A tyrosine on a short strand near the N-terminus is the landmark of this site, with hydrophobic side chains on one side of it and a cluster of acidic ones on the other. It belongs to our target, a bacterial transcriptional regulator of the Crp/Fnr family, and our binder is a nanobody. Nothing here has been tested at the bench: every structure and every change in binding comes from a computer model.

Target sequence: MFQIATYENYPDGTVIFTEGSHGDWIYVVDEGSVEIFRTVNGKEIVVALMKEGEIFGEVAYITKGERTASARTVGDTVVGIIDRNFFDQEYNQLSDNFRMVLKTMASRLRAATDSLVKYQAGGDS

Starting nanobody: EVQLVESGGGLVQTGDSLRLSCAASGSTEPFIAMAWFRQAPGKQRELVARVLLEHFVFYADFAKVRFTISRDTAKQTVYLQMSSLRPEDTAVYYCAVRLNGIYYWGQGTQVTVSS

The predicted pose of the binder on its target:
Amino acid sequence: MFQIATYENYPDGTVIFTEGSHGDWIYVVDEGSVEIFRTVNGKEIVVALMKEGEIFGEVAYITKGERTASARTVGDTVVGIIDRNFFDQEYNQLSDNFRMVLKTMASRLRAATDSLVKYQAGGDS
Amino acid sequence: EVQLVESGGGLVQTGDSLRLSCAASGSTEPFIAMAWFRQAPGKQRELVARVLLEHFVFYADFAKVRFTISRDTAKQTVYLQMSSLRPEDTAVYYCAVRLNGIYYWGQGTQVTVSS
Repeated sequence: MFQIATYENYPDGTVIFTEGSHGDWIYVVDEGSVEIFRTVNGKEIVVALMKEGEIFGEVAYITKGERTASARTVGDTVVGIIDRNFFDQEYNQLSDNFRMVLKTMASRLRAATDSLVKYQAGGDS
Repeated sequence: EVQLVESGGGLVQTGDSLRLSCAASGSTEPFIAMAWFRQAPGKQRELVARVLLEHFVFYADFAKVRFTISRDTAKQTVYLQMSSLRPEDTAVYYCAVRLNGIYYWGQGTQVTVSS
């Protein structure tokens, strides 16, 4: 099982991280919800809602890149921060081939999200 | 109605091991989270360990090396394997589950560790 290093308690509407920022911590929703969103031309576009037991923030870790979206709590929310050393150990025990598959999936998810956001931002102004 | 029954407590010596069990009933859905807390005399109740679904585990610092939480989802049962017990582990140990935003608590099981 993944180890949770600590819990953070957030009131409703708290921005946990912002798109374009540096950081690759991985979170799990313990209680409450977290929405994942992008901002295009001042318009916020929600791309996912993370519920209890769902992870988020993993794309920046896998791709070695910046945050591809922002994360904000919906209602009073408790998140677990996944232990970085434990996650690194699990990830590095994967074969090179399987890490390549995960990176490919993360890159495709980013690309699909970019396309959806552009469509929604351009479809109705 | 959600009911929790703890067992496995007792009087042991320093260095001994114990395995606590907590059987949960009264729900047809699996509990999202199951946890162990403890309360020593004169202290506040503190989280020992929590399991979220079957994929995530949290341990308090004092428990990280010596204790192991596990669950049997089919039996709706959570366990706490305690090893290398110390007198400071003396407490009432409570299991807890969360269902639909509500926390449910067991009656507690006493663990006493003598020098």

Residues are numbered sequentially along each chain, without an antibody numbering scheme. At the start, the nanobody's CDR2 pairs its backbone with target Phe2 and Ile4, while its side chains cover the hydrophobic patch and the landmark Tyr7. CDR3 faces the target's Asp30, Glu31 and Glu52. Each round makes one or more swaps in the template, meaning the best design so far, and is judged against it.

Round 1 makes Ile32Ser in CDR1 and Phe58Tyr in CDR2, and predicted binding is essentially unchanged. Ser32 forms a hydrogen bond to target Glu52, which the isoleucine only grazes. Tyr58 keeps the ring's contacts with target Ile4 and Tyr7 but loses Ala5, and binder Arg98 no longer lies against target Glu31. Gains and losses may cancel, and the template stays.

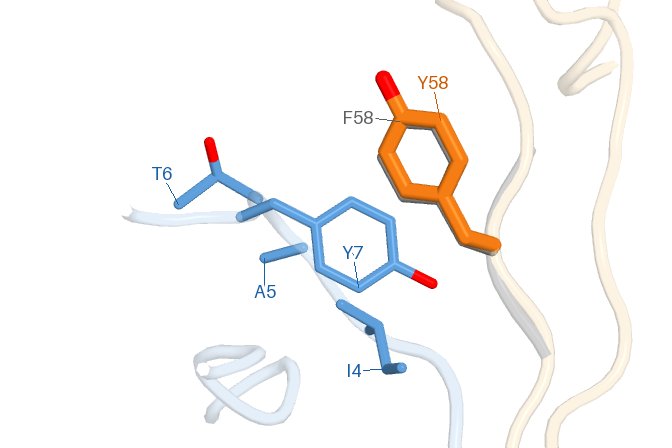
Phe58Tyr beside target Ile4, Ala5, Thr6 and Tyr7, with the old side chain gray, the new one orange and the target's residues blue. In every panel, a dashed line is a polar contact in that particular model; a bond that most other predictions lack is treated as absent in the text.

Round 2 combines Leu52Ile and Phe56Leu in CDR2, and predicted affinity decreases sharply. Leu52 rests against target Val28 and Gly53, whereas isoleucine only brushes its neighbors. Phe56 reaches target Phe2, Ile4, Val28, Ile55 and Ile82, and the smaller leucine loses Ile4 and Ile55. Looser hydrophobic packing is the likely cost, though this round cannot divide it between the swaps. Both are dropped.

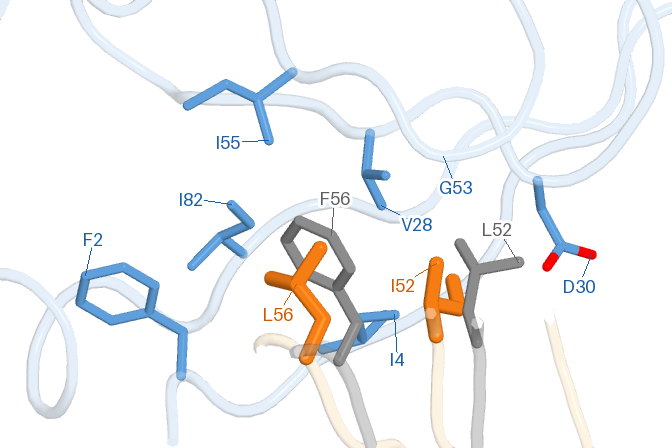
Phe56Leu and Leu52Ile among target Phe2, Ile4, Val28, Gly53, Ile55 and Ile82.

Round 3 tries Leu99Gln and Ile102Val in CDR3, a pair computed to be about neutral. Neither position holds a lasting contact with the target before or after, which probably explains the tolerance. We keep the template.

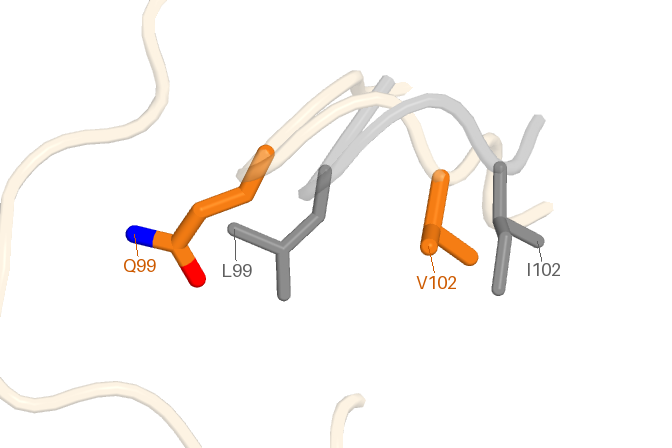
Leu99Gln and Ile102Val, with no target residue near enough to draw.

In round 4, Arg50Ser, Val51Tyr and Tyr103His together are predicted to stabilize the complex. Arg50 lies against target Tyr7 and forms a salt bridge with Asp30. Serine gives up both for a hydrogen bond to Tyr7, and binder Leu47, in the framework, now meets that ring, perhaps because there is more room. Tyr51 makes firm contact with target Met1, which valine scarcely reaches, and His103 preserves the hydrogen bond to target Glu31. The three share the credit and enter the template.

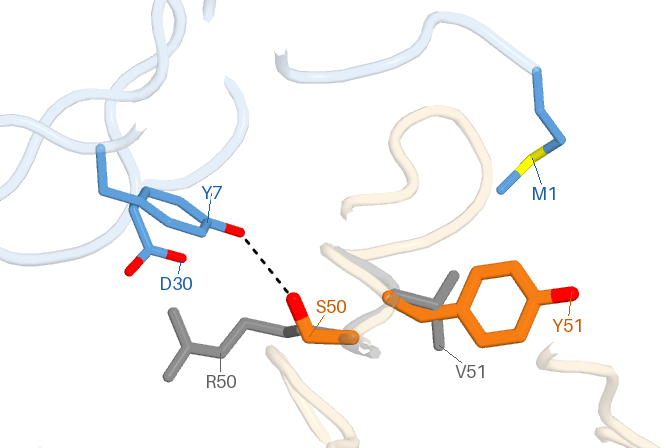
Arg50Ser and Val51Tyr with target Met1, Tyr7 and Asp30.

Round 5 brings Gly101Arg to CDR3, and this is expected to enhance affinity. The glycine just skims target Glu31, and the arginine makes only glancing contact with target Glu31, Gly32, Ser33 and Glu52. No salt bridge appears, so the contacts explain little, but a positive charge near an acidic surface may help at a distance. Arg101 is carried forward.

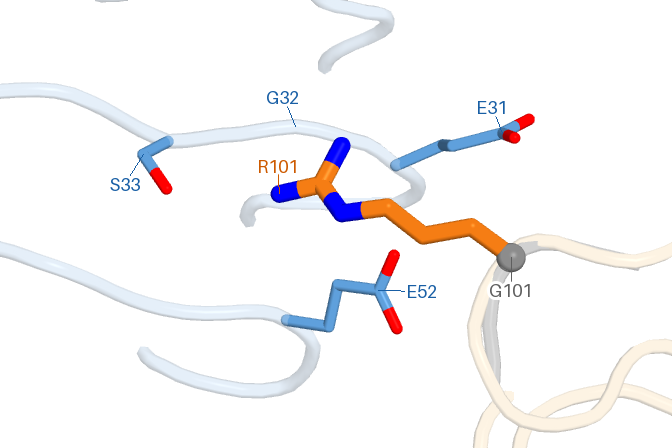
Gly101Arg near target Glu31, Gly32, Ser33 and Glu52.

With Leu52Tyr in round 6, predicted binding is much weaker. In the current template, Leu52 sits against target Val28 and Asp30. Tyrosine leaves Val28, contacts Asp30 and Gly53, and forms hydrogen bonds to the target backbone at Val29 and Gly53. Binder Arg101 also gains a salt bridge with target Glu52. Apparently these polar gains cannot make up for a poorer hydrophobic fit, and leucine stays.

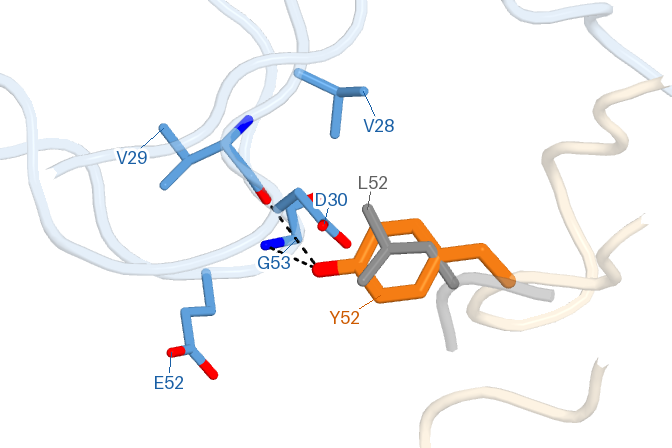
Leu52Tyr among target Val28, Val29, Asp30, Glu52 and Gly53.

Round 7 returns to Ile32Ser and Phe58Tyr, and predicted affinity increases. Ser32 replaces a nonpolar contact with target Glu52 by a hydrogen bond, a natural match for a carboxylate. This time Tyr58 keeps all the ring's partners, target Ile4, Ala5 and Tyr7, and binder Arg98 settles against target Asp30. Both swaps join the template. Notice that this pair is neutral in round 1: the value of a swap can depend on the residues around it.

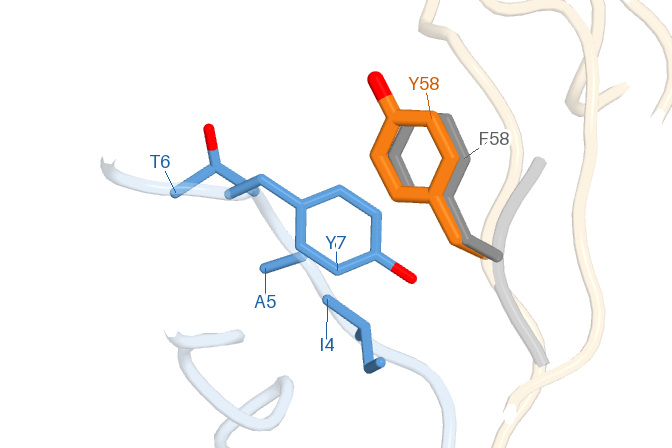
Phe58Tyr along target Ile4, Ala5, Thr6 and Tyr7.

Round 8 makes Phe56Leu alone, which is predicted to destabilize the complex severely. Phenylalanine spans the target's hydrophobic patch from Phe2 to Ile82, while the leucine variant cannot be placed reliably, so there are no new contacts to read. Together with round 2, this suggests that leucine is too small for the patch. Phe56 remains.

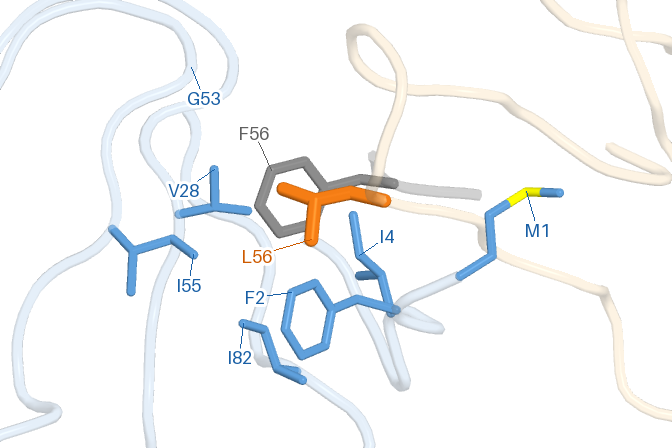
Phe56Leu with target Phe2, Ile4, Val28, Ile55 and Ile82.

Round 9 restores two starting residues through Ser32Ile and Ser50Arg, and the pair is computed to be unfavorable. Ile32 still touches target Glu52 but cannot form the hydrogen bond. Arg50 keeps the hydrogen bond to target Tyr7, leans on its ring and regains the Asp30 salt bridge, while binder Arg98 loses its packing against Asp30. The two arginines may compete for that residue, though neither swap is isolated. We retain both serines.

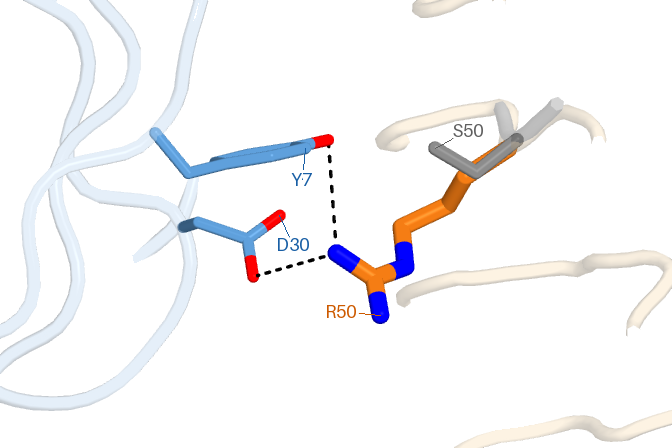
Ser50Arg beside target Tyr7 and Asp30.

Leu52Phe, in round 10, is expected to reduce affinity greatly. The ring touches target Val29, Asp30, Glu52 and Gly53 but, like tyrosine, loses Val28. Binder Phe56 also loses target Ile82, and binder Arg98 eases away from target Asp30. Since phenylalanine has no hydroxyl, ring bulk looks like the problem the two aromatics share. The swap is discarded.

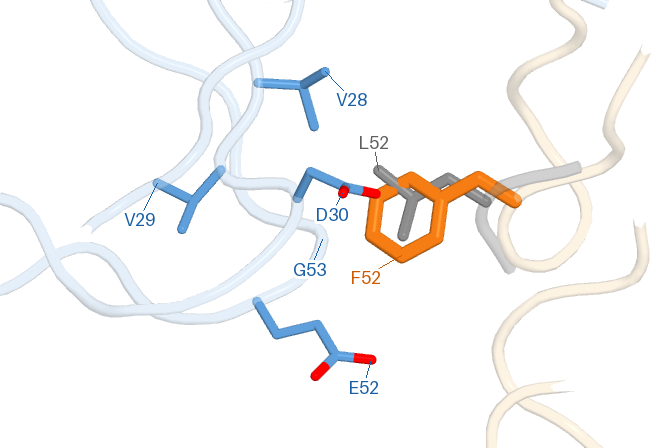
Leu52Phe among target Val28, Val29, Asp30, Glu52 and Gly53.

Round 11 pairs Tyr58Ile with Tyr59Lys in CDR2, and predicted binding is far weaker. Tyr58 covers target Ile4, Ala5 and Tyr7, whereas Tyr59 has no consistent partner. The variant's position is uncertain. Losing the flat ring at 58 is the more obvious suspect, but the lysine may contribute, and neither is kept.

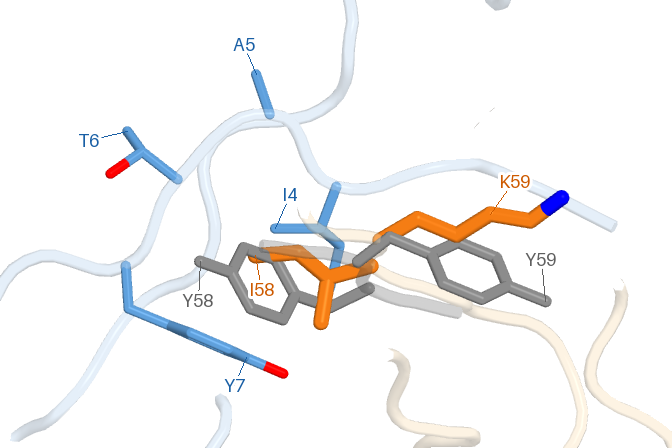
Tyr58Ile and Tyr59Lys near target Ile4, Ala5, Thr6 and Tyr7.

For Ser32Ala with Leu52Tyr in round 12, predicted affinity decreases steeply. Alanine has no hydroxyl and loses touch with target Glu52. Tyr52 again leaves target Val28, forming hydrogen bonds to the backbone of Val29, Asp30 and Gly53. Binder Arg101 gains a salt bridge with target Glu52 as binder Arg98 loses one. Leu52Tyr alone is already costly, so the alanine's share is unknown. The template is unchanged.

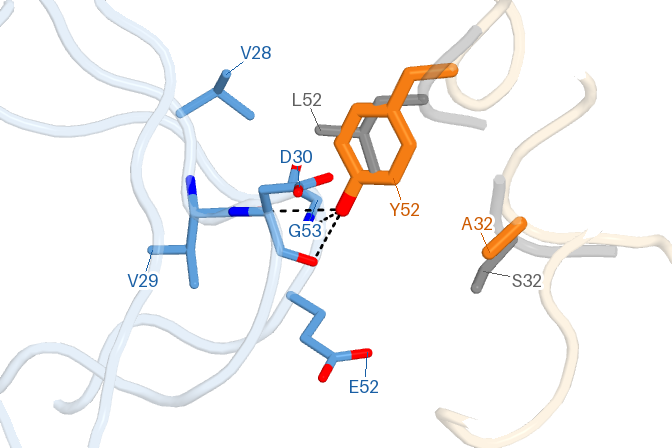
Leu52Tyr and Ser32Ala with target Val28, Val29, Asp30, Glu52 and Gly53.

Round 13 makes Tyr58Phe, Tyr59His and Arg98Ser, a set computed to be highly unfavorable. In the template, Arg98 forms salt bridges with target Asp30, Glu31 and Glu52, plus a hydrogen bond to the Asp30 backbone. The variant docks differently: Ser98 meets target Gln93, Ser95 and Phe98, Phe58 meets target Thr104, Met105 and Arg108, and His59 has no regular contact. Earlier templates hold the original site with Phe58, so the lost arginine is the likelier cause. All three are dropped.

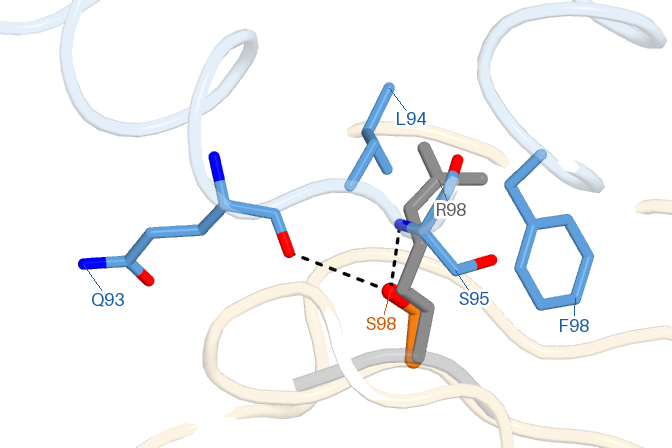
Arg98Ser near target Gln93, Leu94, Ser95 and Phe98, with the template overlaid on the variant's pose.

In round 14, Ser50Trp, His55Val and Arg98Thr are predicted to destabilize the complex markedly. No dependable binding mode emerges, so we can only reason from the template. Tryptophan may crowd target Tyr7, valine may disturb the backbone pairing of His55 with target Phe2, and threonine cannot form Arg98's salt bridges. None is adopted.

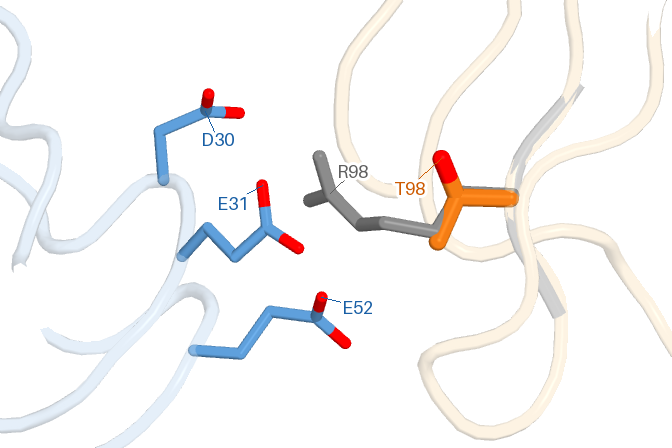
Arg98Thr by target Asp30, Glu31 and Glu52, with the variant overlaid on the template's pose.

Round 15 rewrites a stretch of CDR2 with Phe56Asn, Val57Tyr and Tyr58Asn, and predicted binding is much weaker. Two rings that cover hydrophobic target surface become small polar amides. Between them, Val57, which touches target Met1 and Gln3 and pairs its backbone with Phe2 and Ile4, becomes much bulkier. The model cannot settle on a placement. Lost hydrophobic burial is a plausible reason, and the template stands.

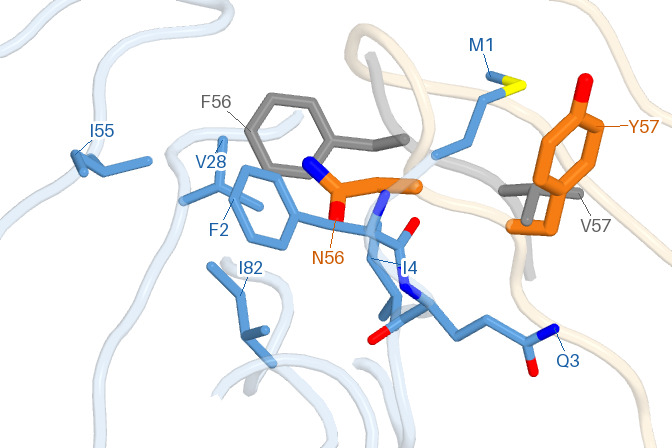
Phe56Asn and Val57Tyr by target Met1, Phe2, Gln3, Ile4, Val28, Ile55 and Ile82, with the variant overlaid on the template's pose.

Phe56Ile, in round 16, is expected to reduce affinity drastically. As with leucine in round 8, the modelled complex is too uncertain to give contacts. Isoleucine is also hydrophobic, so the target patch around Phe2, Val28 and Ile82 seems to need the size and flat shape of the ring as well. We keep phenylalanine.

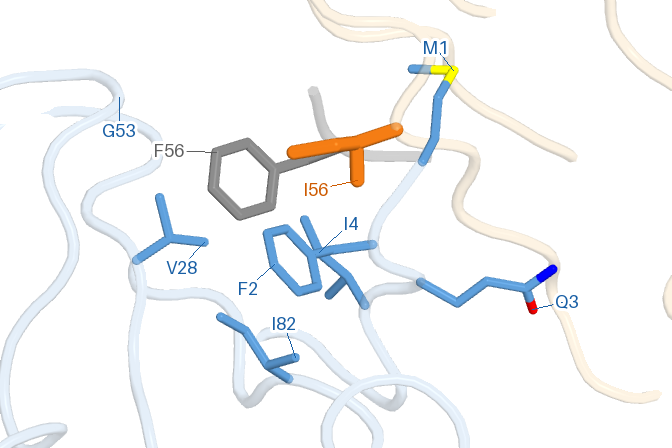
Phe56Ile by target Phe2, Ile4, Val28 and Ile82, with the variant overlaid on the template's pose.

Round 17 combines Tyr59His, Arg98Asn and Arg101His, and predicted affinity decreases by a wide margin. Tyr59 has no regular partner, but Arg98 engages all three acidic target residues and Arg101 sits near target Glu31. Asparagine is neutral and histidine mostly so, which suggests a loss of charge attraction, although the variant has no trustworthy pose to confirm it. The swaps are set aside.

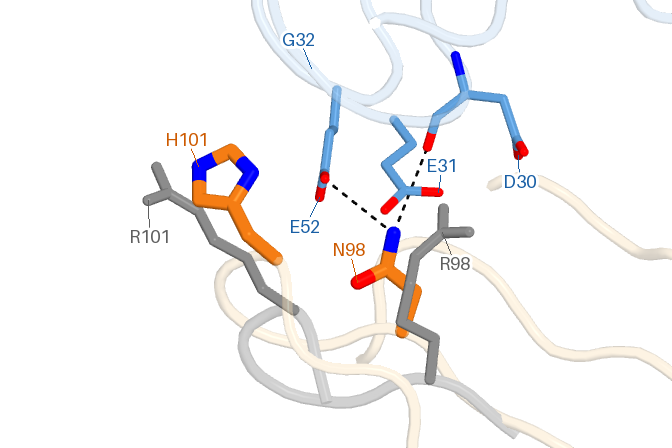
Arg98Asn and Arg101His near target Asp30, Glu31, Gly32 and Glu52.

Round 18 makes Leu53Ile in CDR2, which is computed to be strongly unfavorable. Binder Leu53 rests on target Glu52, and isoleucine touches target Gly53 instead. That small shift does not explain so large an effect, though branching next to the backbone may strain the loop. Leucine is retained.

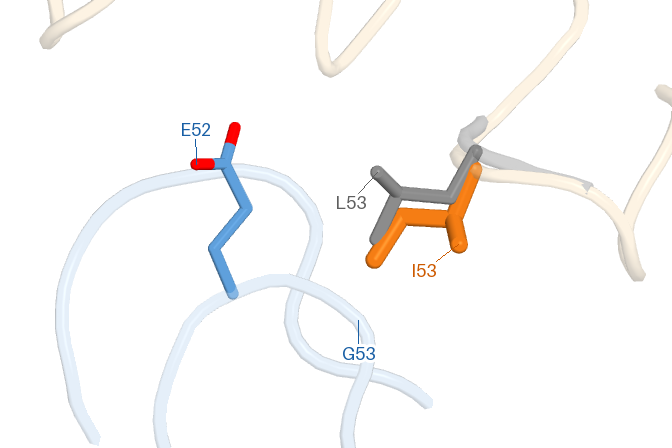
Leu53Ile beside target Glu52 and Gly53.

The best design overall is the template from round 7, carrying Ile32Ser, Arg50Ser, Val51Tyr, Phe58Tyr, Gly101Arg and Tyr103His. Its predicted binding is far stronger than that of the starting nanobody, and its interface is modelled with confidence.

Final nanobody: EVQLVESGGGLVQTGDSLRLSCAASGSTEPFSAMAWFRQAPGKQRELVASYLLEHFVYYADFAKVRFTISRDTAKQTVYLQMSSLRPEDTAVYYCAVRLNRIHYWGQGTQVTVSS

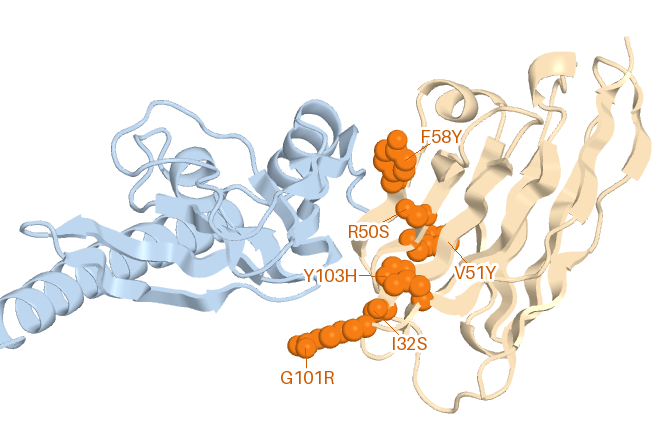
The whole final complex, target pale blue and binder pale orange, with side chains that differ from the start as orange spheres.

What does this target want from a binder? The predictions favor a CDR2 that pairs its backbone with target Phe2 and Ile4 and fits the hydrophobic surface closely. Single swaps give the firmest evidence: phenylalanine at binder 56 to span the patch, leucine at 52 against target Val28, and leucine at 53. Avoid aliphatic replacements at 56, rings at 52 and isoleucine at 53.

Combined swaps, with less certainty, support a ring at binder 58 along target Ile4, Ala5 and Tyr7, serine at 50 facing Tyr7, and tyrosine at 51 against Met1. Toward the target's acidic Asp30, Glu31 and Glu52, the predictions favor arginine at binder 98 and 101, with hydrogen-bonding side chains such as Ser32 and His103. Avoid removing Arg98, although that change is only ever seen alongside others. Above all, added polar contacts do not appear to repay a disturbed hydrophobic fit.